# Fitting an antibody to a site of mixed charge and nonpolar surface

A site that sets opposite charges beside nonpolar side chains poses a double problem: a binder must cover the greasy surface while finding a partner for each charge it takes away from water. Here the target is photosystem reaction center subunit H, possibly a single domain of it, from an unclassified Candidatus Methanoperedenaceae. The binder is an antibody Fv. All structures and binding outcomes are computed, and none has been measured.

Target: MAKILAKSLFNKNVMLMDGSRLGIATNVIMDSHGGELVYLVVKPDIGVDIEKYEKQDNSIKIPFIAVRAAKDYALVDETLLV

Starting design: VH: QVQLQESGAEVMKPGASVKISCKATGYTFTGYKMEWVKQRPGHGLEWIGEIDPGDGETYYNEKFKGKATFTADTSSNTAYMQLSSLTSEDSAVYYCARAQAGLDYWGQGTTLTVSS VL: DIELTQSPATLSVTPGDSVSLSCRASQSVDIILHWYQQKSHESPRLLIKYASVLASGIPSRFSGSGSGTDFTLSINSVETEDFGMYFCQQDYQYTDTFGGGTKLEIK

Modelled complex:
Amino acid sequence: MAKILAKSLFNKNVMLMDGSRLGIATNVIMDSHGGELVYLVVKPDIGVDIEKYEKQDNSIKIPFIAVRAAKDYALVDETLLV
Amino acid sequence: QVQLQESGAEVMKPGASVKISCKATGYTFTGYKMEWVKQRPGHGLEWIGEIDPGDGETYYNEKFKGKATFTADTSSNTAYMQLSSLTSEDSAVYYCARAQAGLDYWGQGTTLTVSS
Amino acid sequence: DIELTQSPATLSVTPGDSVSLSCRASQSVDIILHWYQQKSHESPRLLIKYASVLASGIPSRFSGSGSGTDFTLSINSVETEDFGMYFCQQDYQYTDTFGGGTKLEIK
């Protein structure tokens, strides 16, 4: 896997594998030991069903293992969400 | 239901220009990029480029810069591709396709024949 | 540009056979690889998105796998309607590219 720069994810559209938009990437959460990216913080679009996602304040957090960066969006592989 | 309807087949002379249309129905036109693809026998599928109808931004495959020009009319939900300075190498079927997770809906194709 | 190489160029099978088609990328495209079917005189149809996710309306006998540079489209028990061309495509980087295609034909 290619490395993902945290800065490259800020303000990107966050897409699901069915092609729908989840929201906008607003932040990352890192492991305090080595700066490993653990979560992507997403501000969900109004009306998106967020019940299945872990919450972070008024946003949701996506395990970074499930995040892929592409040319102009971040993709969430929902098969990697537990 | 999503549908992309392309304009009809064209027969053109070398040196001419042609404008192919792609009318979108069944979805929010400005919410998805539109891509254009060329198909010739023996050459497979070639990506020409894309347009974002929401803001008019375009991106072209370097091979088609100067050949293809994309526009979109949001009042008619129609994307256009103009091909200029036609040669026999431009004879092909041209598709428009909606981009979301891959190219999920395709037009029926426009056959272009360039002959003297 | 990222080159996609499909193999074999032609695959001749009898209905009921199970087959695998290969797509190899010249550099990693992660899972951002899609598969299309094109039957004679028809537009391409999206089969598999993001290497492994079935597109809407696609029969479960189709499946995809792979990541990085090596990808496989599998058809479990080929049906007569499955004969035609199969293309892979990446849109990981700008200047999307397609593979050269695999023709699936009746033996």

Numbering is sequential along each chain. Binder residues carry HC (heavy chain) or LC (light chain), and unprefixed residues belong to the target.

At the start, K71 forms salt bridges with HC E50 and LC D96, D72 with HC K33, and R68 with LC D30. LC I31, LC Y50 and LC V53 cover the nonpolar patch formed by M17 and L75, while HC Q100 lies against G19. This design is the first lead.

## 1. LC I31P

LC I31P leaves predicted binding steady. The isoleucine in CDR-L1 touches R68 and L75, whereas proline reaches only R68, and neighboring LC D30 loses its salt bridge. New contacts, including a bridge from HC E35 to K71, may compensate. The edit is not kept.

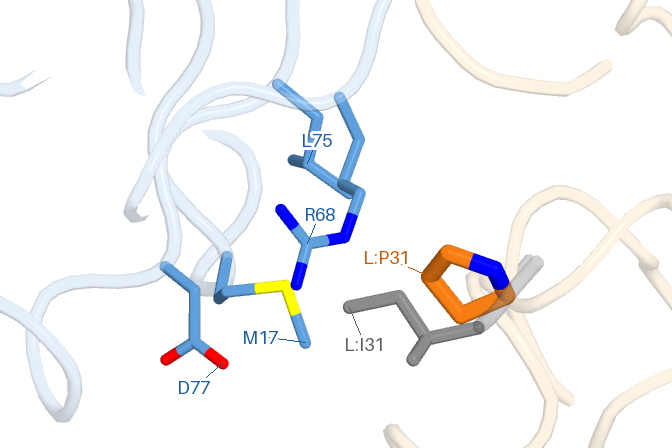
LC I31P near M17, R68, L75 and D77, with the old side chain gray, the new one orange and target residues blue. The close-ups each come from a single predicted structure, whose polar contacts are dashed; a bond that most other predictions lack is treated as absent in the text.

## 2. LC Y92F

For LC Y92F, the prediction shows essentially no change from the current lead. This CDR-L3 residue hydrogen-bonds to K71 backbone to backbone, an interaction that survives removal of the ring's hydroxyl. Tyrosine stays.

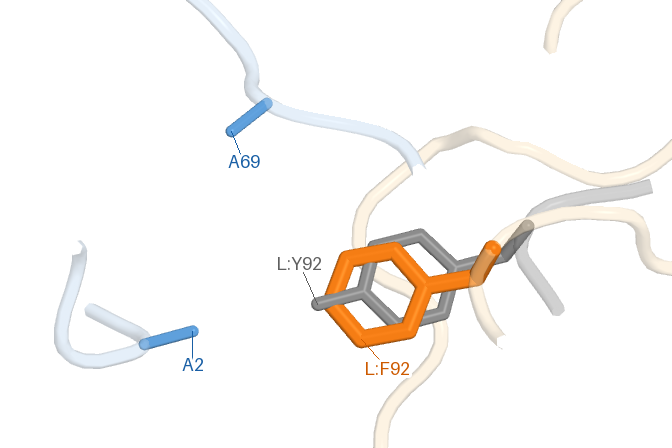
LC Y92F with A2 and A69 of the target.

## 3. LC Y50G

With LC Y50G in place, the target is predicted to be engaged about as well as by the current lead. The CDR-L2 tyrosine covers M17 and L75 and hydrogen-bonds to Y73; glycine only grazes M17. HC A101 now meets Y73 and HC Q100 meets M15, perhaps offsetting the missing ring. The lead is unchanged.

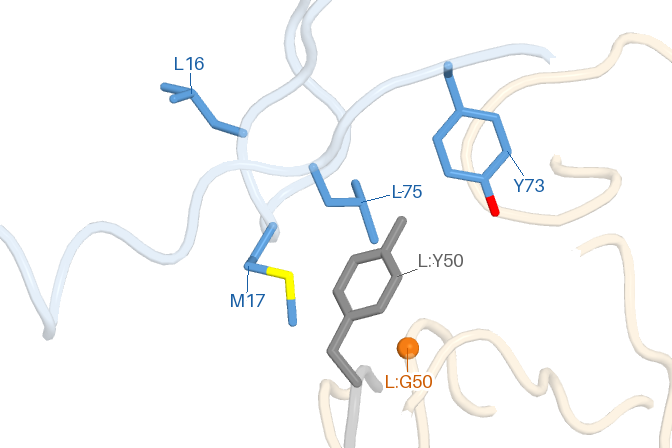
LC Y50G beside L16, M17, Y73 and L75.

## 4. HC Q100Y

Built into the current lead, HC Q100Y preserves modelled binding. The CDR-H3 glutamine rests on G19 and hydrogen-bonds to its backbone, while tyrosine lies against M15 instead. LC I32 also reaches A70. The exchange appears even, and it is not adopted.

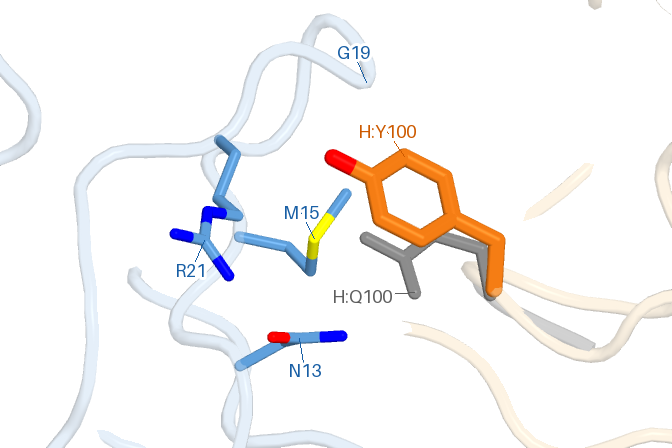
HC Q100Y near N13, M15, G19 and R21, with the old binder laid onto the new pose.

## 5. LC D30F and LC Y94F

Carrying LC D30F and LC Y94F, the mutant is expected to fall far short of the current lead. LC D30 pairs with R68 and LC Y94 lies along K71, but the mutant has no reliable pose to compare. Removing the arginine's counter-charge is a plausible cause, although neither edit is isolated. Both are dropped.

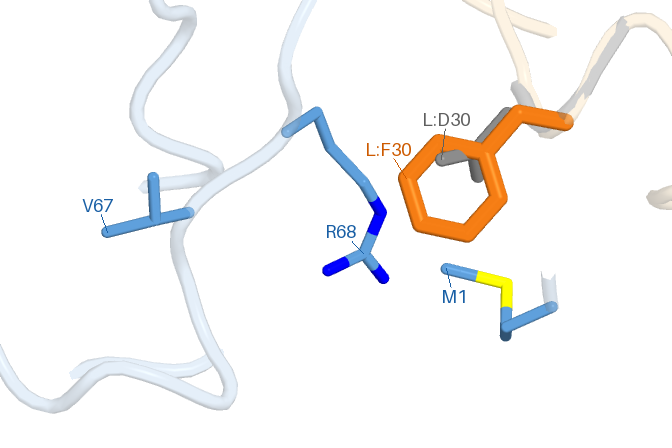
LC D30F near M1, V67 and R68, with the mutant laid onto the earlier design's pose.

## 6. LC I31P and LC D91N

LC I31P with LC D91N makes predicted binding much worse. Again the model cannot place the binder with confidence. Because the proline alone is tolerated, suspicion falls on LC D91N or on the combination. The CDR-L3 aspartate only brushes K71, but its charge may still stabilize the lysine. Neither edit is kept.

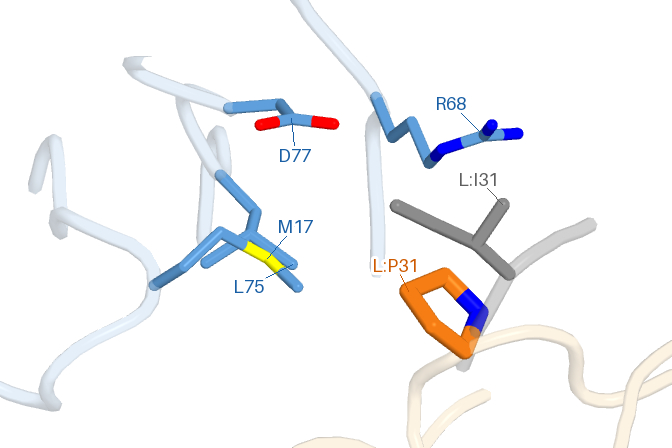
LC I31P with M17, R68, L75 and D77.

## 7. HC Y32H

HC Y32H is a computed improvement on the current lead. Neither side chain at this CDR-H1 position keeps in contact with the target. LC Y92 gains packing on A70, while the HC E50 bridge to K71 and the HC Q100 hydrogen bond to G19 disappear. These shifts do not clearly explain the gain, which is presumably indirect. The mutant becomes the current lead.

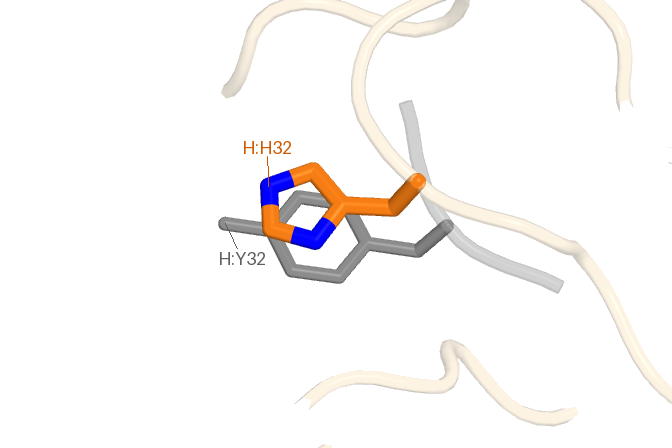
HC Y32H, with no target residue close enough to draw.

## 8. LC Y94P

With LC Y94P, the target is predicted to be held less well than by the current lead. Proline still touches K71, and several polar contacts return, but LC Y92 leaves A70. Proline may distort CDR-L3 here, or shelter the lysine's hydrocarbon stem less well than an aromatic ring. Tyrosine is retained.

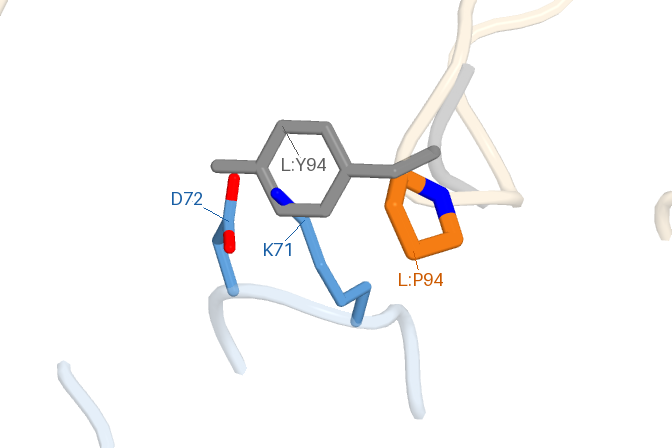
LC Y94P next to K71 and D72.

## 9. LC D96Y

Introducing LC D96Y loosens modelled binding. The CDR-L3 aspartate forms a salt bridge with K71, whereas tyrosine merely presses against it. HC E50 regains its bridge, but HC K33 brings a like charge close to K71, and LC Y92 and LC Y94 lose their packing. Bulk seems a poor substitute for charge here, and the edit is discarded.

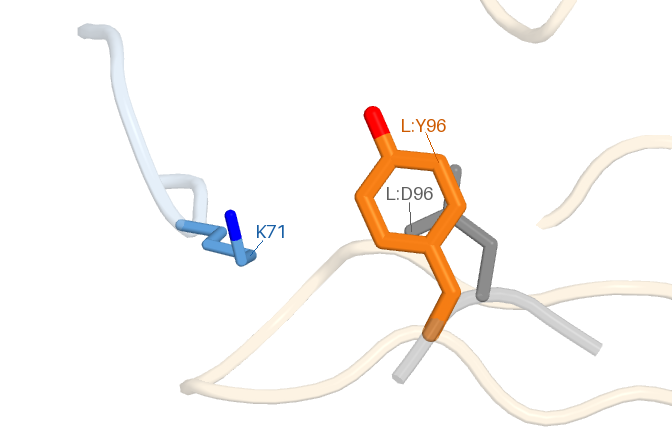
LC D96Y beside K71.

## 10. HC Q100K

With HC Q100K included, the binder is expected to outbind the current lead. Lysine rests on G19 just as glutamine does, so the contacts offer no direct explanation. Its positive charge may be attracted to nearby D18, though no salt bridge appears. The edit joins HC Y32H in the lead.

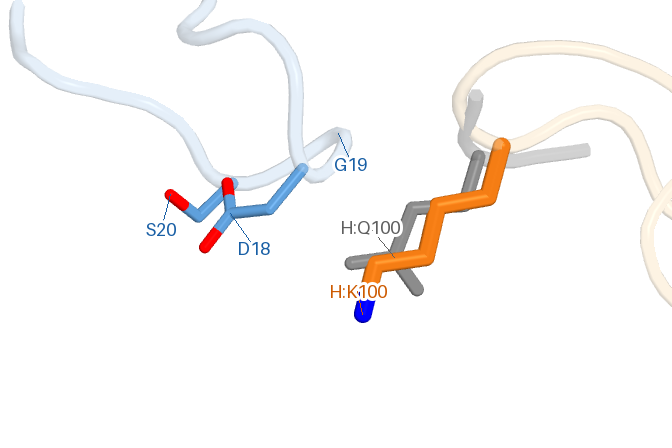
HC Q100K near D18, G19 and S20.

## 11. HC L103F

Predicted binding holds steady under HC L103F. Neither leucine nor phenylalanine at this CDR-H3 position makes lasting contact with the target, so the added ring apparently has nothing to gain. Leucine stays.

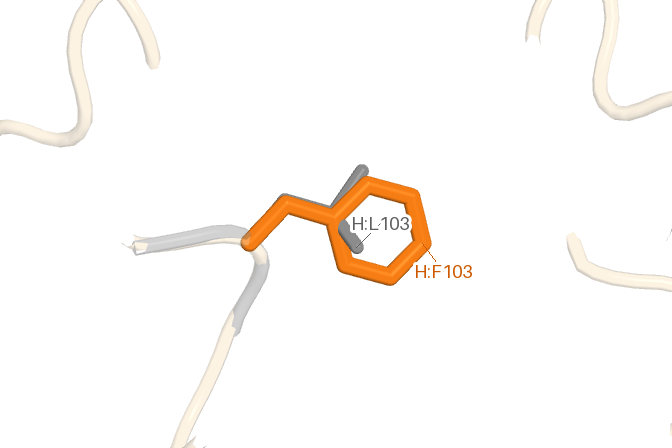
HC L103F, with no target residue within drawing range.

## 12. HC E50N and LC Y94M

HC E50N with LC Y94M is a computed step back from the current lead. The CDR-H2 glutamate only skims K71 in the lead, and asparagine loses even that. Methionine maintains the tyrosine's contact with K71. Either the lost negative charge or the lost ring could be responsible, and both edits are set aside.

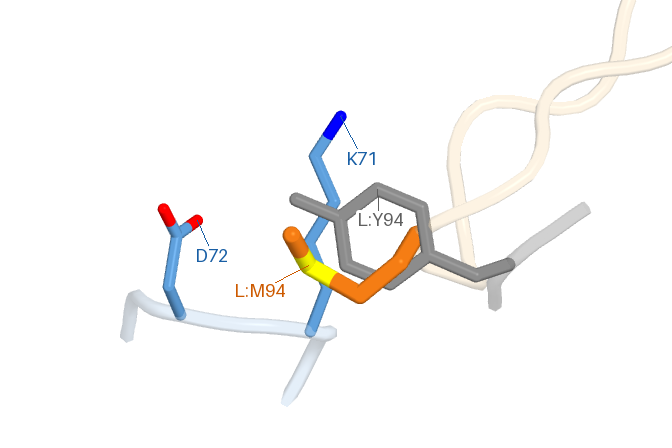
LC Y94M alongside K71 and D72.

## 13. HC K100F

With HC K100F, predicted engagement is weaker than in the current lead. Like tyrosine earlier, phenylalanine leaves G19 for M15. LC I31 loses its contact with D77 and LC Y94 with K71, while HC E35 bridges to K71 but nears the like-charged D72. Aromatic packing here seems not to replace what lysine supplies, so lysine remains.

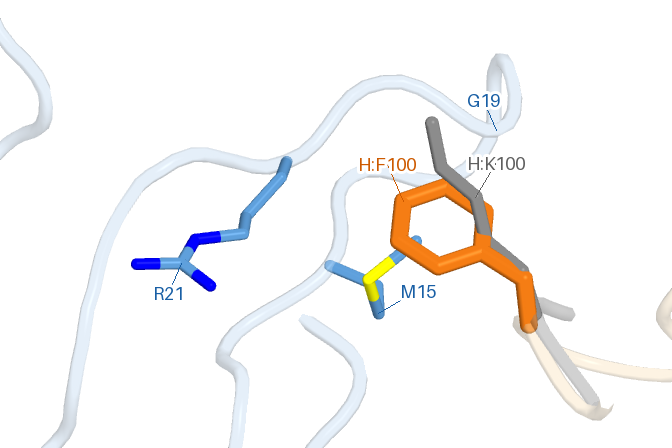
HC K100F near M15, G19 and R21, with the old binder superposed on the new pose.

## 14. HC E50W and HC K100D

Together, HC E50W and HC K100D greatly loosen modelled binding. Tryptophan contacts and hydrogen-bonds to D72, but the salt bridge from HC K33 to D72 is lost. Aspartate has only glancing contact with M15, G19 and Y73, and LC I31 leaves L75 and D77. Crowding at D72 and charge reversal near D18 are both plausible causes that this mutant cannot separate. Neither edit is kept.

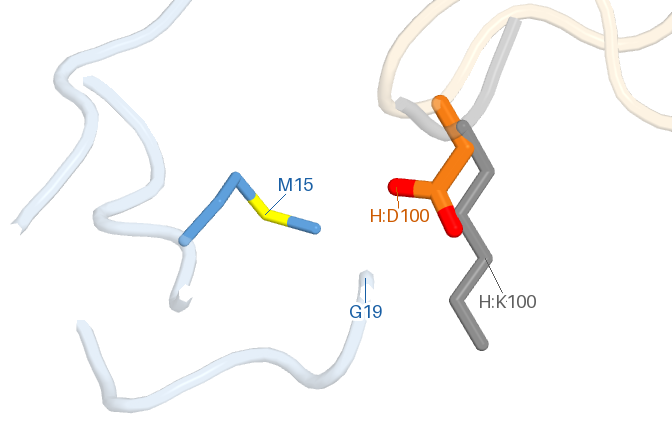
HC K100D near M15 and G19, with the old binder laid onto the new pose.

## 15. LC Y50V

With LC Y50V, the binder is expected to underperform the current lead. Valine keeps L75 but gives up M17, and LC D30 and LC I31 lose their packing. Since glycine is tolerated in the starting design, the missing ring may not be the whole cause; a branched side chain may also seat the light chain differently. Tyrosine stays.

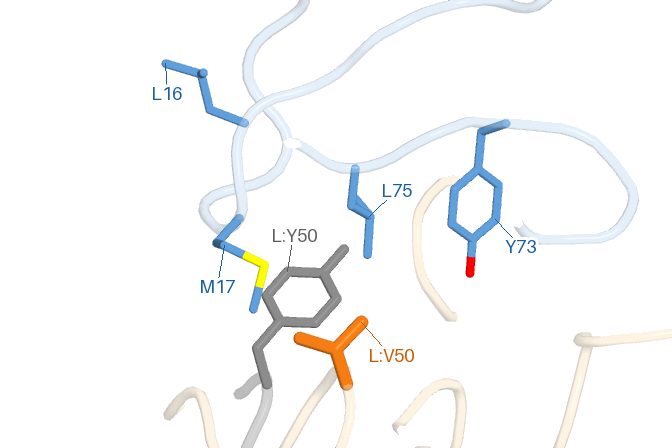
LC Y50V with L16, M17, Y73 and L75.

## 16. HC A99Q and LC T95P

HC A99Q with LC T95P improves predicted binding. Neither position, in CDR-H3 and CDR-L3 respectively, touches the target steadily before or after. However, LC D91 now forms a salt bridge with K71. A change in loop shape may position that aspartate, though neither edit can be credited alone. Both enter the current lead.

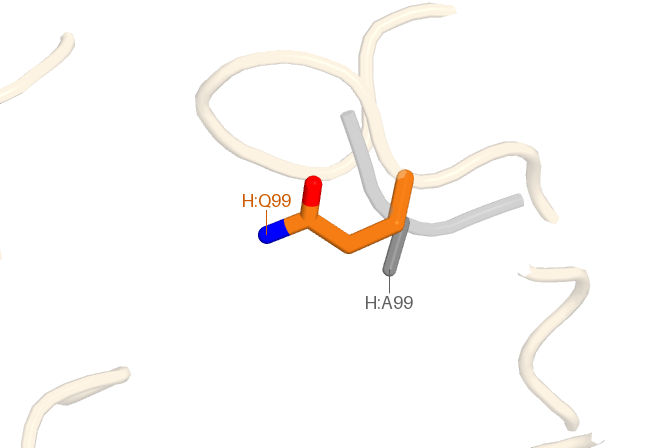
HC A99Q, with no target residue near enough to show.

## 17. LC Y50L

LC Y50L is predicted to be a large regression from the current lead. Like valine, leucine touches L75 but not M17. HC K100 leaves G19, LC D30 stops packing against R68, and LC I31 leaves D77. This spread of losses suggests that a branched side chain here shifts the whole binder. The edit is rejected.

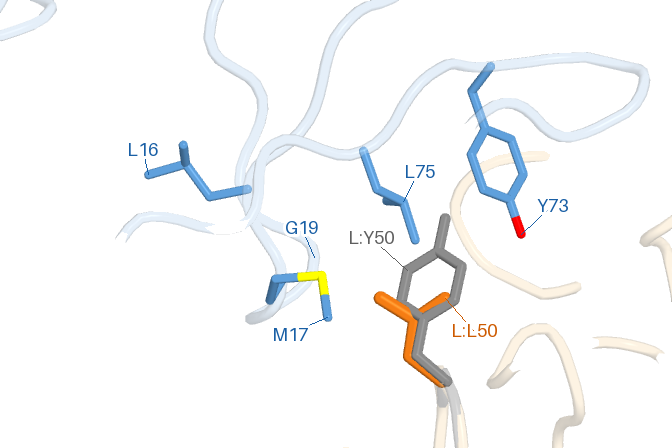
LC Y50L among L16, M17, G19, Y73 and L75, with the old binder superposed on the new pose.

## What the target wants

The best design carries HC Y32H, HC A99Q, HC Q100K and LC T95P. It is predicted to bind far better than the start, with moderate confidence in the modelled interface.

Final design: VH: QVQLQESGAEVMKPGASVKISCKATGYTFTGHKMEWVKQRPGHGLEWIGEIDPGDGETYYNEKFKGKATFTADTSSNTAYMQLSSLTSEDSAVYYCARQKAGLDYWGQGTTLTVSS VL: DIELTQSPATLSVTPGDSVSLSCRASQSVDIILHWYQQKSHESPRLLIKYASVLASGIPSRFSGSGSGTDFTLSINSVETEDFGMYFCQQDYQYPDTFGGGTKLEIK

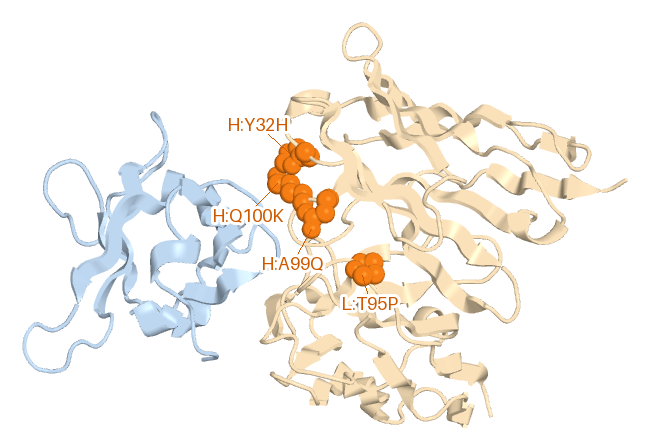
The final complex, with the target pale blue, the binder pale orange and side chains that differ from the start as orange spheres.

The predictions favor surrounding K71 with carboxylates at LC D91 and LC D96, an aromatic ring at LC Y94, and a backbone hydrogen bond from LC Y92, whose hydroxyl appears dispensable in the starting design. Complementary charges flank this center, with HC K33 facing D72 and LC D30 facing R68. Against G19, lysine is the preferred side chain tried at HC 100. The nonpolar patch is covered by LC Y50, LC I31 and LC V53. Loop positions without direct contact also matter, as three of the four retained edits lie there.

The predictions disfavor valine or leucine at LC 50, proline at LC 94, tyrosine at LC 96 and phenylalanine at HC 100. They also counsel against removing the acids at LC 30, LC 91 or HC 50, or adding one at HC 100, although that evidence comes only from paired edits.